Client: The target is Speckle-type POZ protein from Cricetulus griseus.

Target sequence: MFEHDMEERRKNRVEIQDVEPQVFKAMMDFIYTGKAPDLHSMADAVLAAADKYGLERLKVMCEDALCRDLCVENAAHTLILADLHSAGQLKTKTLDFITARASDVSETSSWKTMMVYSL

Starting antibody Fv, heavy and light chains: VH: QVQLVQSGAEVKKPGSSVKVSCKASGGLSRTSAIGWVRQAPGQGLEWVGSVVIYNDKTNYARKFQGRVTITADKSSNIAYMELTSLRFEDTAVYYCARTHFLPYSSSGKPLLPYMDVWGQGTTVTVSS VL: QSALTQPPSASGSPGQSVTISCTGTYNDDDKYEGISWYQQHAGKVPKLMIFENSNRPSGVPDRFSGSKSGNTASLTVSGLQAEDEADYYCSSLDFTRAQWVFGGGTKLTVL

Consultant: All structures and outcomes here come from computation, and none from experiment.

Client: Numbering each chain sequentially, what does light Asp30Gln in CDR-L1 do?

Consultant: It is predicted to be harmless. Neither side chain holds a steady contact with the target, so the charge seems dispensable. Heavy Pro110 loses touch with target His77 at no evident cost. The starting design remains the incumbent.

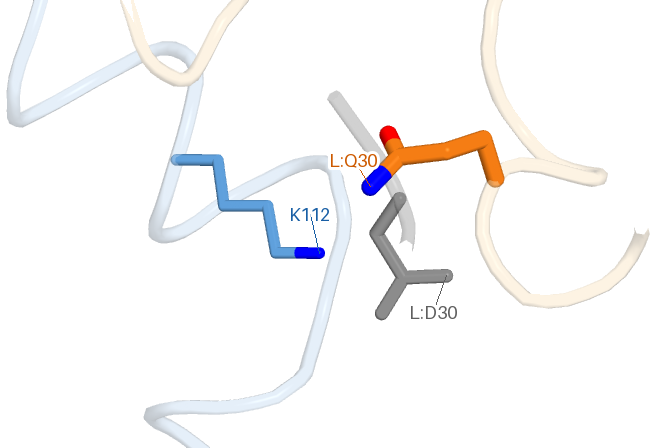
Light Asp30Gln, with the old side chain in gray, the new one in orange and target Lys112 in blue. Each close-up shows one of several predicted models, with close polar atoms joined by dashes; only those that persist from model to model count as bonds in the text.

Client: And light Leu93Lys, in CDR-L3?

Consultant: That is a large predicted loss. Leucine rests against target Val116 and Tyr117, while the mutant has no reliable modelled placement. A charge probably fits badly against these largely nonpolar side chains.

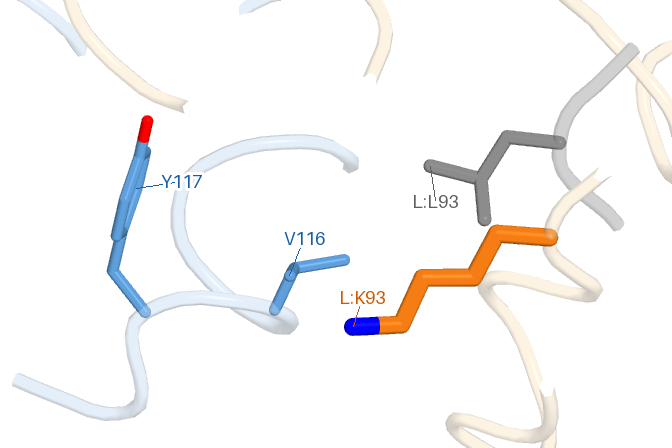
Light Leu93Lys with target Val116 and Tyr117.

Client: What about heavy Lys57Trp, in CDR-H2?

Consultant: The modelled interaction gets much weaker. Lysine hydrogen-bonds to the backbone of target Met115, Val116 and Leu119, at the end of a helix, and lies against Val116, Tyr117 and Leu119. The mutant's position is uncertain, but a rigid indole is unlikely to replace a flexible amine that can serve several carbonyls.

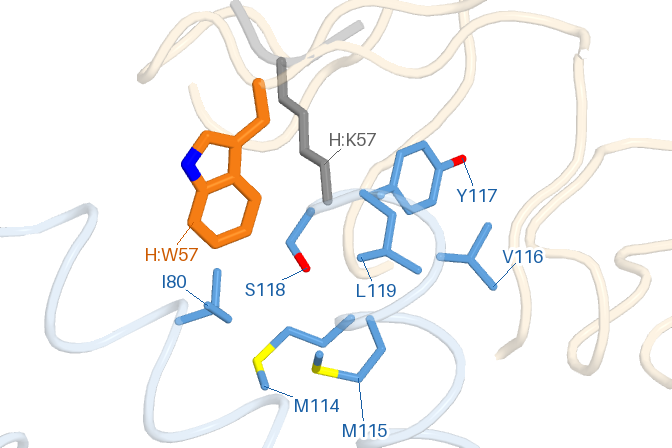
Heavy Lys57Trp with target residues including Met115, Val116, Tyr117 and Leu119.

Client: How does heavy Thr99Ala, in CDR-H3, fare?

Consultant: It underperforms badly in silico. Threonine only grazes target Tyr117, and the mutant yields no trustworthy arrangement. So light a contact doesn't explain the loss, though the polar side chain may help support the loop.

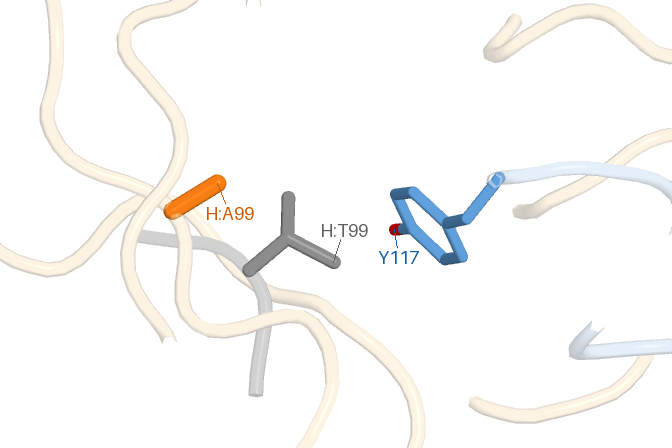
Heavy Thr99Ala with target Tyr117.

Client: Further along that loop, heavy Pro113Val?

Consultant: It is predicted to be harmful. Proline sits against target Thr113 and Tyr117, and with valine the complex cannot be placed with confidence. Both are nonpolar, so the ring's shape or its restraint on the backbone may be what matters.

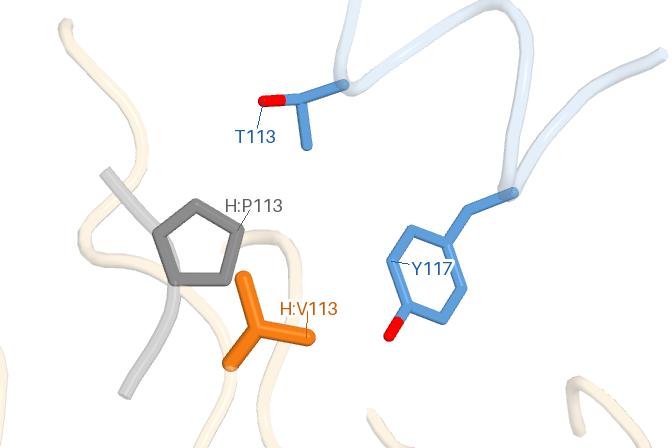
Heavy Pro113Val with target Thr113 and Tyr117.

Client: What happens with heavy Thr99Asp?

Consultant: The modelled interaction gets stronger, and this mutant becomes the incumbent. Where threonine brushed target Tyr117, aspartate presses against it and forms a hydrogen bond. A carboxylate is a good acceptor for a tyrosine hydroxyl. Together with the alanine result, this suggests that the position needs a polar side chain.

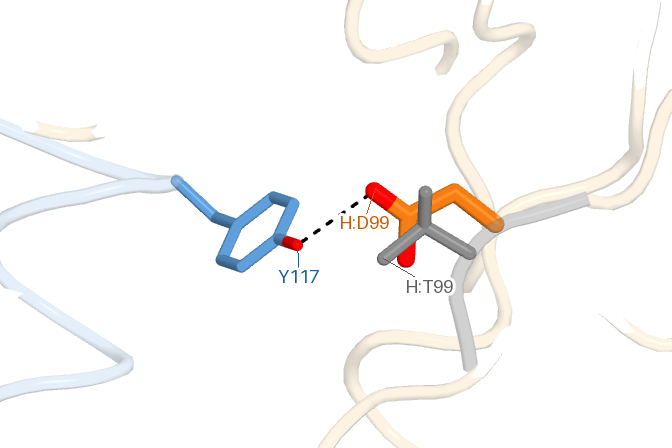
Heavy Thr99Asp with target Tyr117.

Client: And adding heavy Ser29Lys, in CDR-H1?

Consultant: It outperforms the incumbent in silico and is carried forward with heavy Asp99. Neither serine nor lysine touches the target consistently, so the contacts leave this gain unexplained.

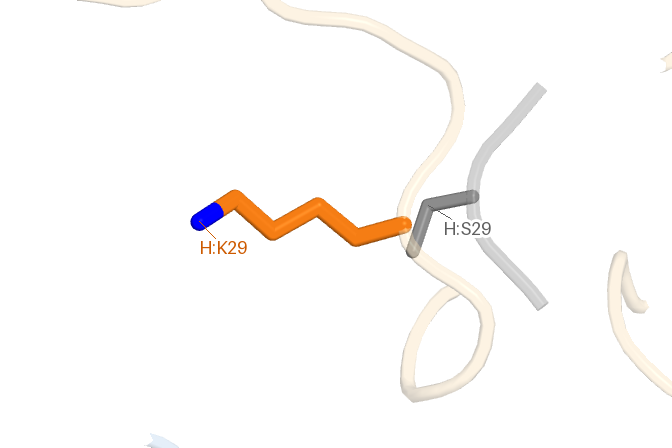
Heavy Ser29Lys, with no target residue near enough to be drawn.

Client: What does heavy Leu102Ala do in CDR-H3?

Consultant: It brings a predicted loss. Leucine nestles against target His77, Ile80 and Leu81, whereas alanine only skims His77, presumably leaving a hydrophobic patch uncovered. The backbone of heavy Leu111 also loses its hydrogen bond to His77. A new contact between heavy Ala33 and target Tyr117 doesn't compensate.

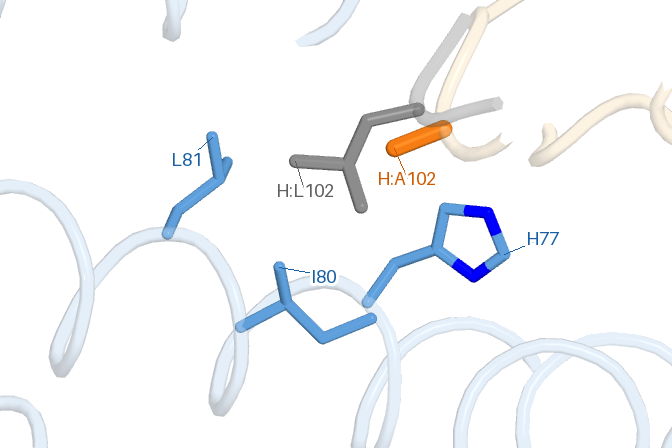
Heavy Leu102Ala with target His77, Ile80 and Leu81.

Client: How about heavy Arg30Trp, in CDR-H1?

Consultant: It is predicted to be very harmful. In the incumbent, arginine lies along target Leu84 and hydrogen-bonds to its backbone. No dependable structure emerges for the mutant. Tryptophan offers nonpolar surface, but probably lacks the reach and flexibility to do both jobs.

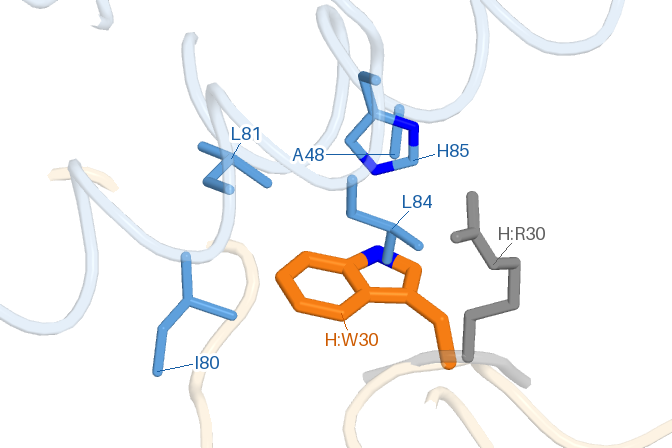
Heavy Arg30Trp with target residues including Leu81, Leu84 and His85.

Client: And heavy Tyr54Leu, in CDR-H2?

Consultant: This mutant underperforms in silico. Tyrosine contacts target Ile80 and Leu84 and hydrogen-bonds to Ser118, while leucine, shorter and without a hydroxyl, keeps only Leu84. The antibody also shifts. Heavy Asn55 and Lys57 pick up target Ser118, and heavy Phe101 reaches target Leu119, but Lys57 loses its hold on target Met115 and Val116. The tyrosine may therefore help position its neighbours too.

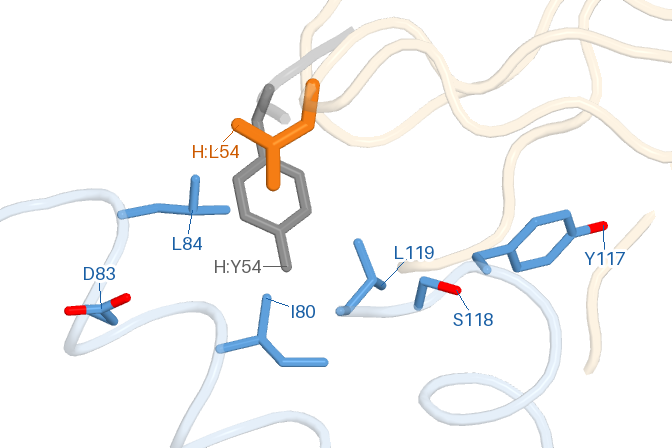
Heavy Tyr54Leu with target residues including Ile80, Leu84 and Ser118.

Client: What comes of heavy Pro103Ser, in CDR-H3?

Consultant: It is predicted to be helpful and joins heavy Lys29 and Asp99 in the incumbent. Proline and serine both make only glancing contact with target His77. Elsewhere, heavy Phe101 gains target Thr113 and heavy Pro110 gains target Glu73, although the backbone bond from heavy Leu111 to His77 is lost. Removing the ring may let the loop settle more favorably.

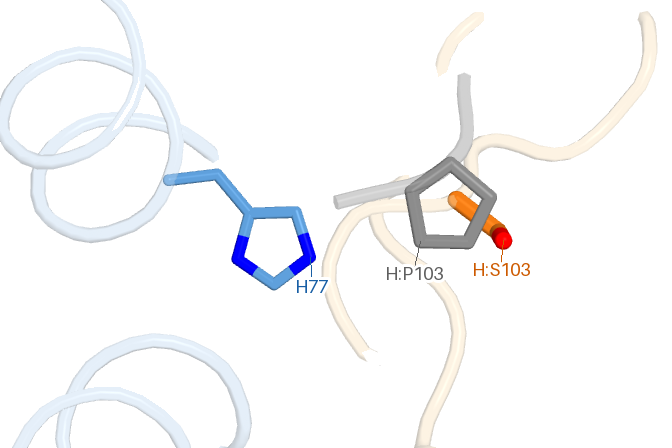
Heavy Pro103Ser with target His77.

Client: With that serine next door, what does heavy Leu102Ala do?

Consultant: The modelled interaction gets weaker here too. Alanine keeps target Ile80 and Leu81 this time but loses His77. Heavy Tyr54 lets go of Ile80, and heavy Phe101 of target Thr113. New hydrogen bonds, from heavy Thr31 to target Asp44 and from heavy Tyr104 to target Thr78, don't make up for it. In both backgrounds, leucine's bulk appears to count.

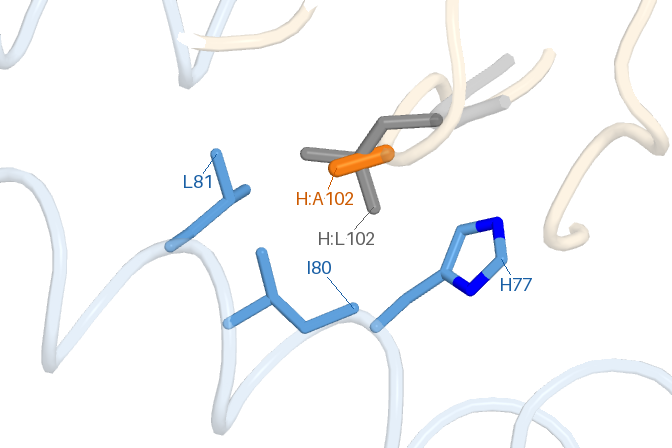
Heavy Leu102Ala in the heavy Ser103 background, with target His77, Ile80 and Leu81.

Client: What about light Phe95Asp, in CDR-L3?

Consultant: The prediction is essentially unchanged, so the incumbent stays. Phenylalanine touches target Lys112 and Thr113, while aspartate touches only Lys112, without forming a salt bridge. Light Trp100 gains a hydrogen bond to target Tyr117, which may offset the missing ring.

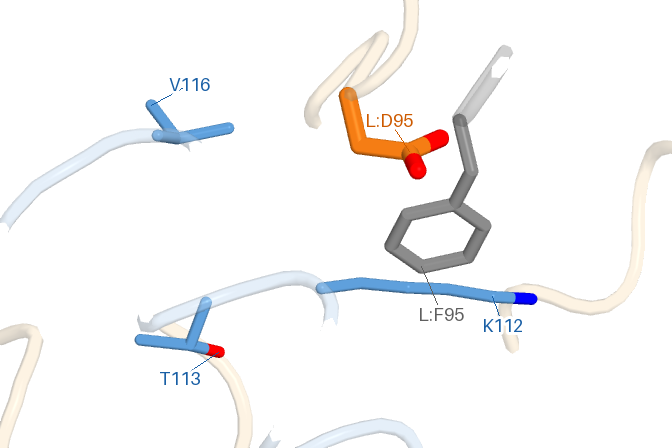
Light Phe95Asp with target Lys112, Thr113 and Val116.

Client: And heavy His100Asp, in CDR-H3?

Consultant: It is predicted to be harmless, but isn't kept. Neither residue has a lasting contact with the target. Light Phe95 gains target Val116, while heavy Arg30 loses its hydrogen bond to the backbone of target Leu84, so that bond alone may not be essential.

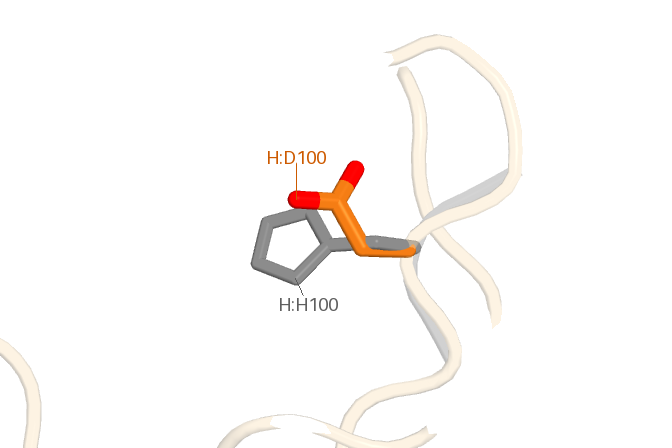
Heavy His100Asp, with no target residue within drawing range.

Client: How does light Asp30Gly compare?

Consultant: It runs level with the incumbent in silico, and aspartate stays. Glycine, like aspartate and glutamine, makes no stable contact, which suggests that this side chain matters little.

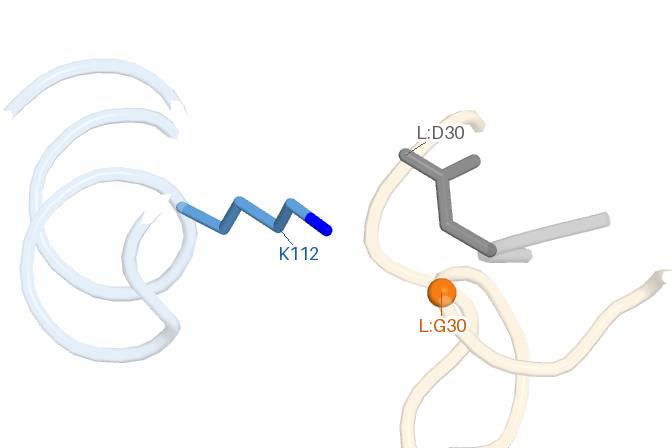
Light Asp30Gly with target Lys112.

Client: What does heavy Thr31Tyr do in CDR-H1?

Consultant: The result is a predicted loss. Threonine and tyrosine both lie against target Asp44, so the contacts don't reveal why. The larger ring may be harder to accommodate.

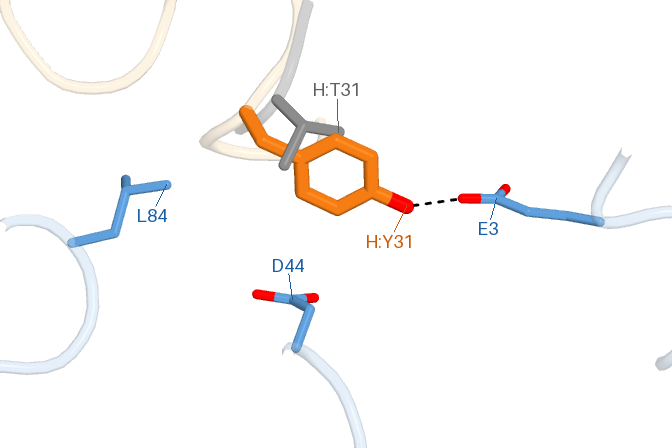
Heavy Thr31Tyr with target Glu3, Asp44 and Leu84.

Client: Which design comes out best overall?

Consultant: The one carrying heavy Ser29Lys/Thr99Asp/Pro103Ser, with the light chain unchanged. It shows a large predicted gain over the start, and its interface is modelled with confidence.

Final sequence: VH: QVQLVQSGAEVKKPGSSVKVSCKASGGLKRTSAIGWVRQAPGQGLEWVGSVVIYNDKTNYARKFQGRVTITADKSSNIAYMELTSLRFEDTAVYYCARDHFLSYSSSGKPLLPYMDVWGQGTTVTVSS VL: QSALTQPPSASGSPGQSVTISCTGTYNDDDKYEGISWYQQHAGKVPKLMIFENSNRPSGVPDRFSGSKSGNTASLTVSGLQAEDEADYYCSSLDFTRAQWVFGGGTKLTVL

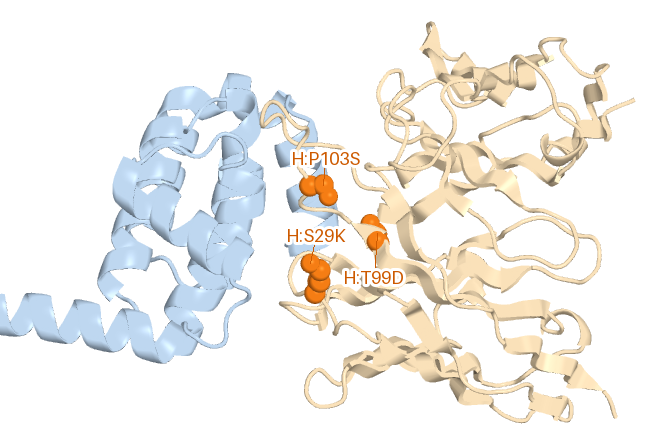
The final complex, with the target in pale blue, the binder in pale orange and the mutated side chains as orange spheres.

Client: So what does this target want from a binder?

Consultant: The predictions favor enclosing target Tyr117, with a hydrogen-bond acceptor such as aspartate at heavy 99 and nonpolar side chains around it, notably heavy Pro113 and light Leu93. They favor a long, flexible donor, heavy Lys57, for the backbone of target Met115, Val116 and Leu119.

On the helix bearing target His77, Ile80, Leu81 and Leu84, they favor a full-sized hydrophobic residue at heavy 102, arginine at heavy 30, and tyrosine at heavy 54, whose hydroxyl can reach target Ser118. Lysine at heavy 29 and serine at heavy 103 are also preferred, apparently for indirect reasons. Light 30, light 95 and heavy 100 tolerate the changes tried.

The predictions argue against large aromatics at heavy 30, 31 and 57, alanine at heavy 99 or 102, leucine at heavy 54, valine at heavy 113, and a positive charge at light 93.